# Mutating a minibinder against an adenylyltransferase/cytidyltransferase family protein

The target was an adenylyltransferase/cytidyltransferase family protein from the Parcubacteria group.

Target sequence: MVKKNLFPLVSLNFFTKNRDNLKKIVLVGGAFDIVHIGHVNHLKKAKSMGDTLVVHITSDKRVREKKGPGRPIFSVRQRALLVSSIRFVDYVFIYNGRHYDPQVIKKIRPDIIFFNREAYSGEIGEEVKKIEGFNGRVVVSREKKMNSTTKIVETIKNGNGETPHLETNHDKENFKN

Starting binder: SHEEAVRRDADIVRTLAGRLASLPEAAKRVSPGELDDLGQHAELTQRALGRAIRQLARTIRAG

Backbone model:
Amino acid sequence: MVKKNLFPLVSLNFFTKNRDNLKKIVLVGGAFDIVHIGHVNHLKKAKSMGDTLVVHITSDKRVREKKGPGRPIFSVRQRALLVSSIRFVDYVFIYNGRHYDPQVIKKIRPDIIFFNREAYSGEIGEEVKKIEGFNGRVVVSREKKMNSTTKIVETIKNGNGETPHLETNHDKENFKN
Amino acid sequence: SHEEAVRRDADIVRTLAGRLASLPEAAKRVSPGELDDLGQHAELTQRALGRAIRQLARTIRAG
Repeated sequence: MVKKNLFPLVSLNFFTKNRDNLKKIVLVGGAFDIVHIGHVNHLKKAKSMGDTLVVHITSDKRVREKKGPGRPIFSVRQRALLVSSIRFVDYVFIYNGRHYDPQVIKKIRPDIIFFNREAYSGEIGEEVKKIEGFNGRVVVSREKKMNSTTKIVETIKNGNGETPHLETNHDKENFKN
Repeated sequence: SHEEAVRRDADIVRTLAGRLASLPEAAKRVSPGELDDLGQHAELTQRALGRAIRQLARTIRAG
């Protein structure tokens, strides 16, 4: 169906009121400062894993703290509005913090939190496990970095007829059980 | 209201246009390895601006 809501920038309170209508939520967070094809491909992969893709855009202050003076190049509102224009994105919200902070998770109740490899660590995994009421799962992209060309890393399945391309970078990590 | 919807859509246009206007200064601030990324960013912003302008026009006509 063609998306009719252009630029779906919402508050966190939107999710408190509307969560039950959103079905399976995939949550992605980041700065999204210089948005390029690599980001678009990452968001496309995220959307493929659920019904509703929700994207957190972090504050200018947090970006500066993490990346230093001169960053972000673009204001939080500019970053959020561009991301909200991307076809795969269903909702965008601005939040000064991390998309996996307990108050965010409580309101959104994501089924999947999807990380790029560069943003993920075992410490984050342990922190997310401690979030009371979180019943979803963490999925991590197999790509080490996001750049101007995000390669969809082909995953060699054992020939069982699976279609491994877009699903497999993170599926192999989870599949090892 | 209609007036609020027009203001919202106009602000989106203004924000995206300002983003395009900032590109010459942004090019001075990014690393050399980010210049191709900035070009892709510009193309995405241009497309978004076109959609935002069309949305604003639709909102104005609906009143």

All structures and binding effects described here were computed, and none was measured.

1. G18L/H41F was predicted to bind far more weakly than the starting design, which remained the template. G18, on the binder's first helix, had only grazed target Q78, whereas H41, on the second, had rested against target I34, V35 and F74 and hydrogen-bonded to the V35 backbone. The variant could not be placed reliably. Phenylalanine cannot make histidine's side-chain hydrogen bonds, which may have mattered, though G18L could share the blame.

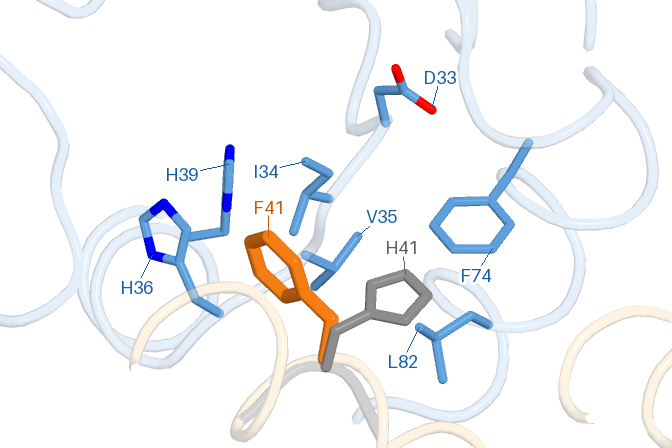
H41F overlaid on the template's pose, with the old side chain gray, the new one orange and target residues, including I34, V35 and F74, blue. Dashes in these pictures mark polar contacts in a single prediction; a bond that most other predictions lack is treated as absent in the text.

2. D11T/R51W/A52R underperformed in silico. On the first helix, T11 lost the salt bridge to target R77. On the second, W51 leaned on target S85 without the former hydrogen bonds, while R52 formed new ones to target S84, S85 and the L6 backbone. Other contacts shifted too, and the new bonds apparently did not repay the losses.

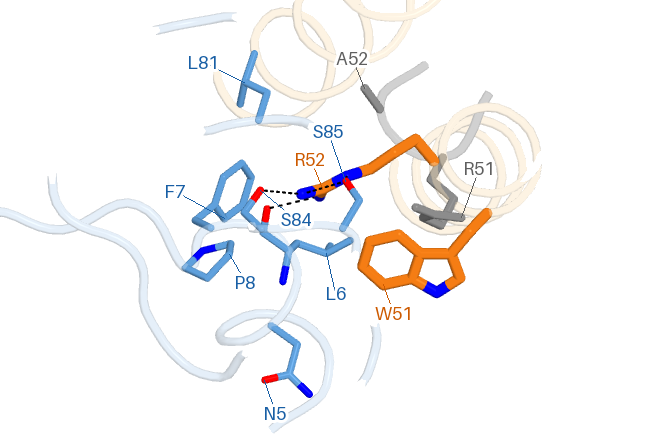
R51W and A52R near target L6, F7, S84 and S85.

3. Predicted affinity decreased sharply with A26S/R29L/A52R. Binder A26 and A52 had touched target F74 and F7 respectively, and R29, at the end of the first helix, had hydrogen-bonded to the backbone of target G70 and P72. No dependable pose emerged, but leucine offers no side-chain donor to that loop, a plausible cost.

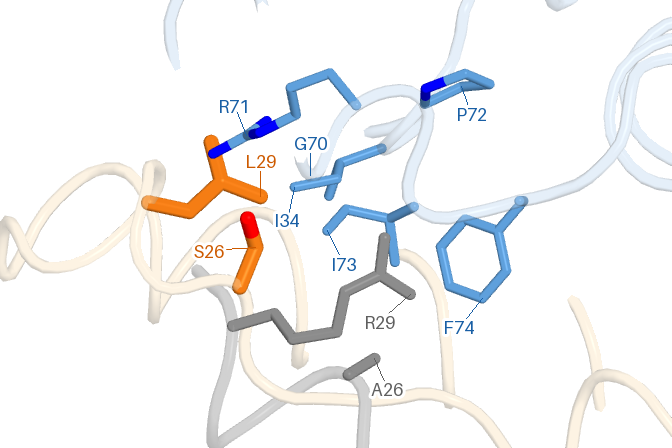
R29L and A26S overlaid on the template's pose near target G70, P72, I73 and F74.

4. T15A/R29V gave a predicted loss. Midway along the first helix, T15 had fitted against target Q78 and L81, but alanine only brushed L81. Binder V29 lost the hydrogen bonds to the target loop and scarcely reached its I73. The salt bridge from binder D11 to target R77 also disappeared, suggesting a looser hold along this helix.

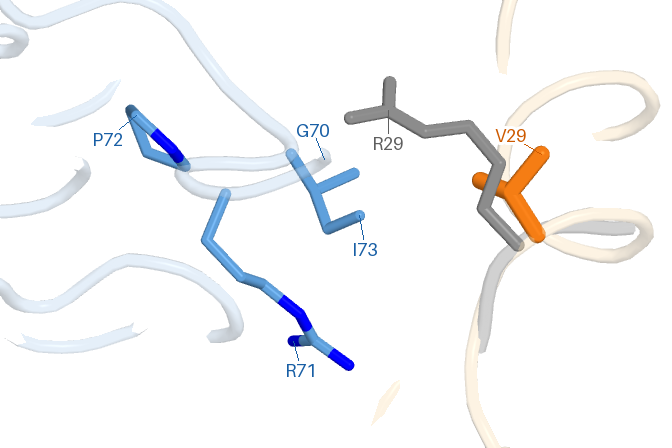
R29V beside target G70, R71, P72 and I73.

5. L23K/E34M/R58Y was predicted to be severely damaging. Binder L23 had lain against target F74, and binder R58 had hardly met target L6. E34, early in the second helix, had contacted target I34 and formed a salt bridge with R71. The new arrangement was uncertain; removing that charge pair and placing lysine beside an aromatic ring may both have hurt.

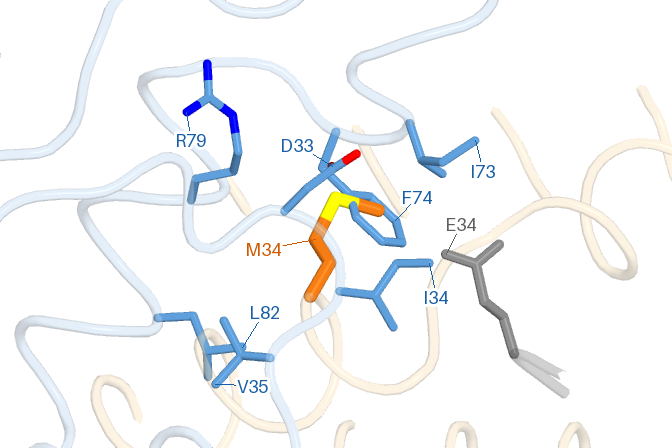
E34M overlaid on the template's pose near target I34, I73 and F74.

6. R19D/A26E underperformed by a wide margin in silico. Binder R19 had stretched across target F74, Q78 and L82 and hydrogen-bonded to the backbone of D33 and Q78, while binder A26 had also met F74. Although no trustworthy complex resulted, aspartate is probably too short for that span, and two carboxylates would suit the largely nonpolar patch poorly.

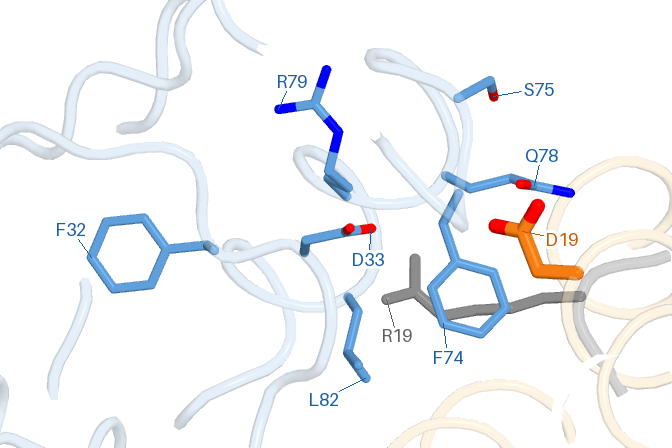
R19D overlaid on the template's pose near target D33, F74, Q78 and L82.

7. Q40I/A52K brought a large predicted loss, with no clear binding mode. On the second helix, Q40 had contacted target H36 and I37 and hydrogen-bonded to the I37 backbone, which an isoleucine side chain cannot do. Lysine also put length and charge where binder A52 had met target F7. Either mutation could have been responsible.

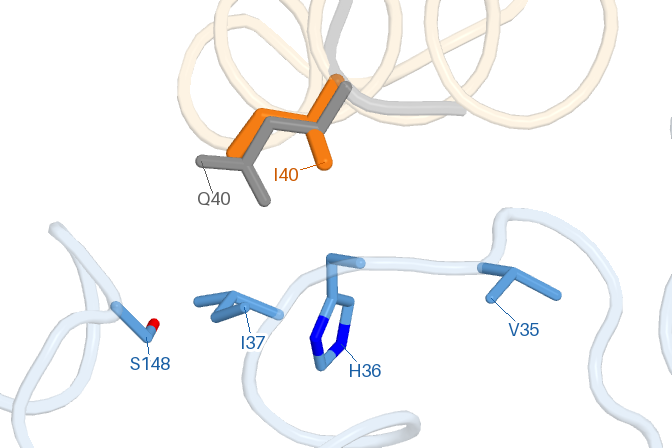
Q40I near target V35, H36 and I37.

8. K28R/H41N strongly outperformed the template in silico and replaced it. Binder position 28 had no lasting target contact before or after. N41 kept the hydrogen bond to the target V35 backbone and the packing against I34 and V35, but lost a second bond, between main chains. Binder positions 23, 26 and 41 eased away from target F74, and binder R19 lost its bond to target D33. A compact amide may fit this site better than a ring, but the contacts do not explain the gain, and neither mutation was tested alone.

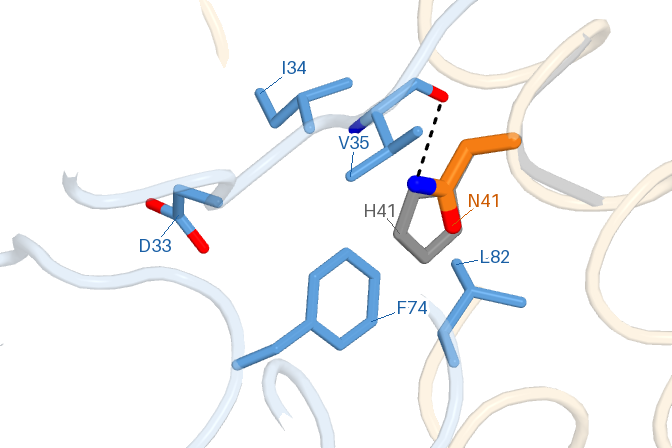
H41N beside target I34, V35 and F74.

9. S22E/V30I/L44M was predicted to bind much more weakly than the new template. Binder S22 had skimmed target F74; V30, in the loop between the helices, had nestled against target I34 and I73; and binder L44 had covered target V35, H36 and V40. The pose was unresolved, so the cause could have been altered nonpolar shapes or the added charge.

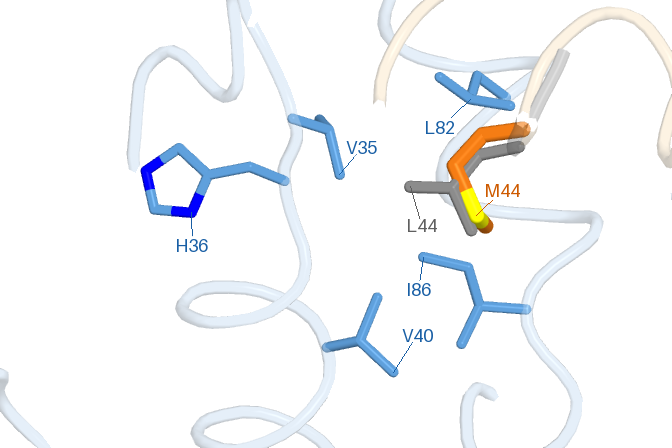
L44M overlaid on the template's pose near target V35, H36 and V40.

10. With R19S/R29D/A52V, predicted affinity decreased steeply and the binder found no convincing placement. The step shortened both arginines that had reached the target's F74 patch and G70–I73 loop, and added a branched side chain beside target F7. Serine probably covered too little surface, and aspartate would be a poor partner for backbone carbonyls.

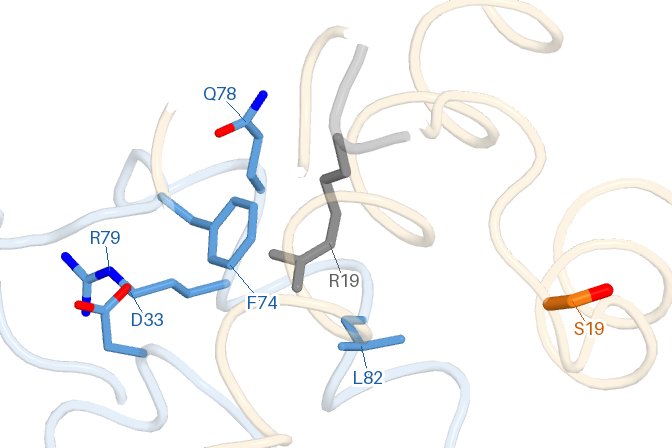
R19S overlaid on the template's pose near target F74, Q78 and L82.

11. L38Y/A48L/A52M was predicted to be highly damaging. All three mutations enlarged second-helix residues: L38 had contacted target F74, A48 had lightly touched target F7, L82 and S85, and A52 had sat against F7. Crowding is a reasonable inference, though there was no reliable structure to confirm it.

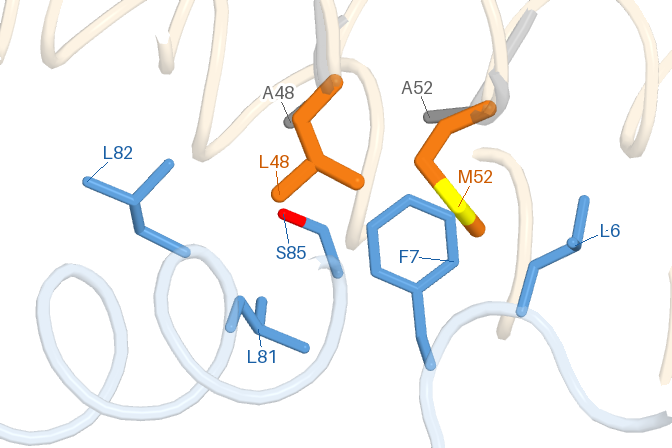
A48L and A52M overlaid on the template's pose near target F7, L82 and S85.

12. R19L/R29E/N41D produced a heavy predicted loss and an uncertain pose. Binder R29 and N41 had both hydrogen-bonded to the target backbone, the former at G70 and P72 and the latter at V35, and carboxylates cannot stand in as donors. That may have been the cost, leaving the effect of binder L19 near target F74 unknown.

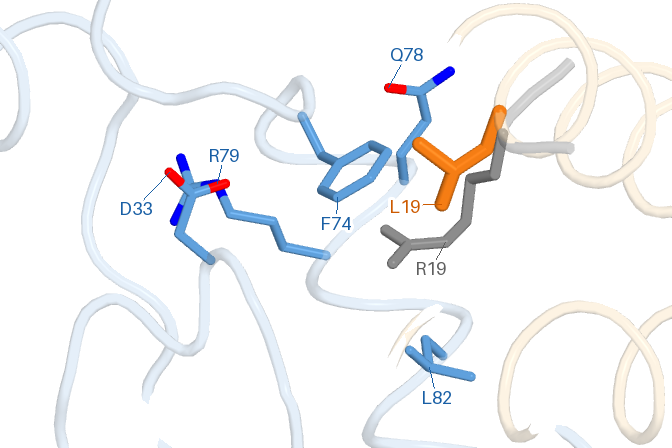
R19L overlaid on the template's pose near target F74, Q78 and L82.

13. L23W/L38H/R51K greatly underperformed in silico. Binder L38 had pressed on target F74, with binder L23 at its fringe, and binder R51 had bonded to the backbone of target S85. The new contacts could not be assigned, but bulky or polar rings may have fitted around F74 less well than the leucines.

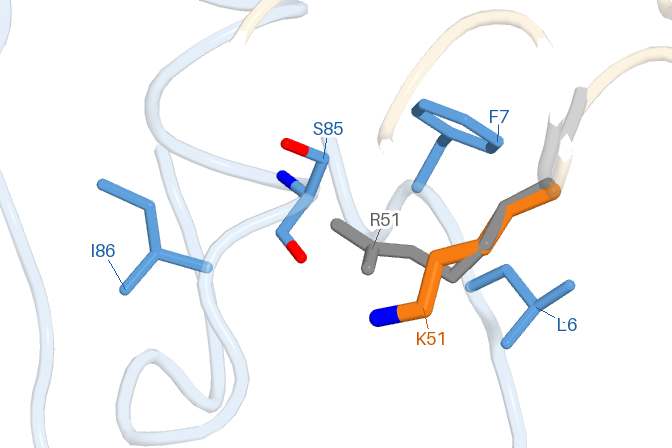
R51K overlaid on the template's pose near target F7 and S85.

14. S31E/E34Y/R51K was predicted to bind far more weakly. Binder Y34 kept neither the salt bridge to target R71 nor the contact with target I34, and E31, in the binder's loop, supplied no replacement. Binder K51 lost the bond to target S85, while binder R19 lost its bond to target Q78 and V30 its packing on target I73. Moving the acid to a nearby position apparently could not preserve the charge pair.

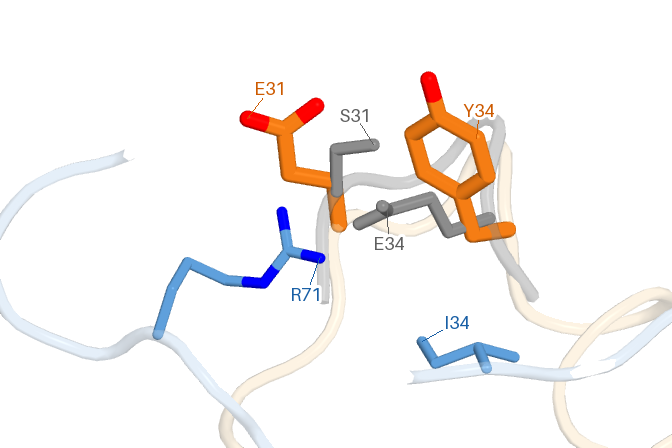
E34Y and S31E near target I34 and R71.

15. Predicted affinity decreased markedly with A26L/V30S, and no credible complex was obtained. Serine removed the nonpolar branch that binder V30 had set against target I34 and I73. Leucine added bulk where binder A26 had just reached I73. Lost packing, crowding or both may account for the result.

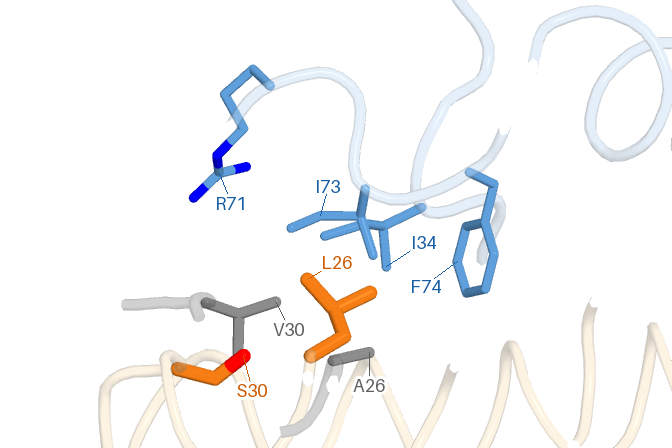
V30S and A26L overlaid on the template's pose near target I34 and I73.

16. R19M/R51M/Q55R gave a predicted gain and became the template. Binder M19 retained the packing on target F74, Q78 and L82 without the hydrogen bond to Q78. Binder M51 exchanged a bond to the target S85 backbone for packing on F7 and S85, and R55 lay against target L6 as glutamine had. Methionine is long and flexible like arginine but uncharged, so it may cover these mostly nonpolar patches without the cost of burying a charge. The three contributions were not separated.

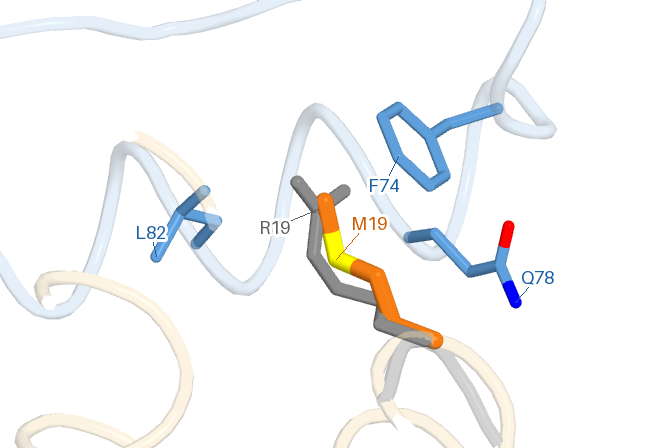
R19M near target F74, Q78 and L82, with the old binder overlaid on the new pose.

17. L23I/L38E was predicted to be very damaging, and the template was kept. Binder L23 had made only glancing contact with target F74, whereas binder L38 had rested directly on it. The variant's placement was unreliable, but a carboxylate against that ring seems the likelier cause.

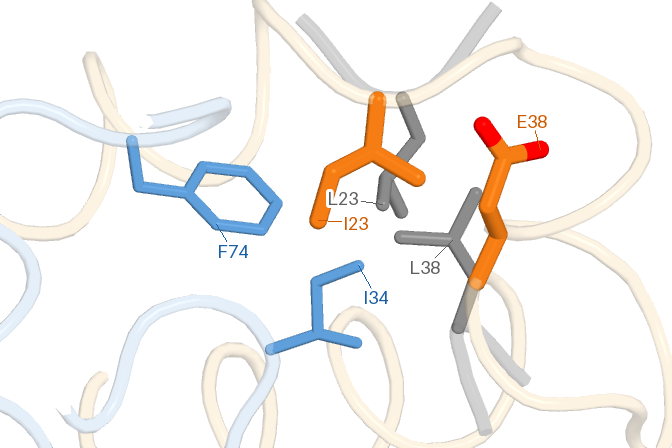
L38E and L23I overlaid on the template's pose near target I34 and F74.

The best design overall came from step 16. It carried R19M/K28R/H41N/R51M/Q55R, had a confidently modelled interface and was predicted to bind far more tightly than the start.

Final binder: SHEEAVRRDADIVRTLAGMLASLPEAARRVSPGELDDLGQNAELTQRALGMAIRRLARTIRAG

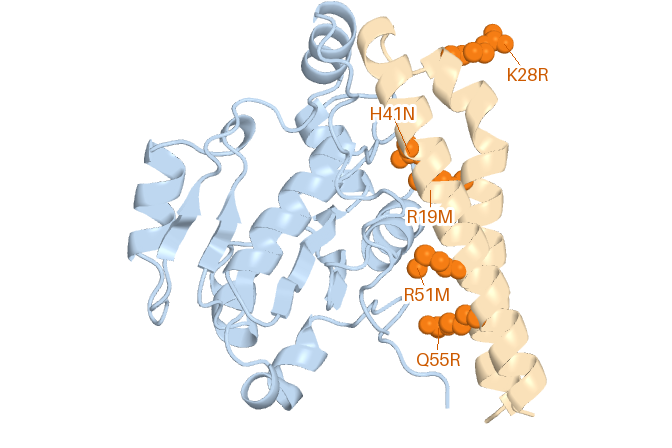
The final complex, with the target pale blue, the binder pale orange and the mutated side chains as orange spheres.

The predictions favored a binder that covered the target's nonpolar patches with well-sized, uncharged side chains. Binder M19 and L38 met target F74, V30 met target I34 and I73, T15 met target L81, and L44 met target V35 and V40. Binder I12, L16, M51 and a small A52 gathered around target F7, with R55 against target L6.

The favored polar residues each had a specific partner. Binder D11 and E34 supplied acids for target R77 and R71. Binder R29 bonded to the target backbone at G70 and P72, and the amide residues Q40 and N41 did so at I37 and V35.

The predictions disfavored variants that broke these pairings, put acids near target F74, enlarged binder A52, or replaced binder R29, V30 or L38. Because every step combined mutations, these preferences are patterns across variants and do not establish the effect of any single residue.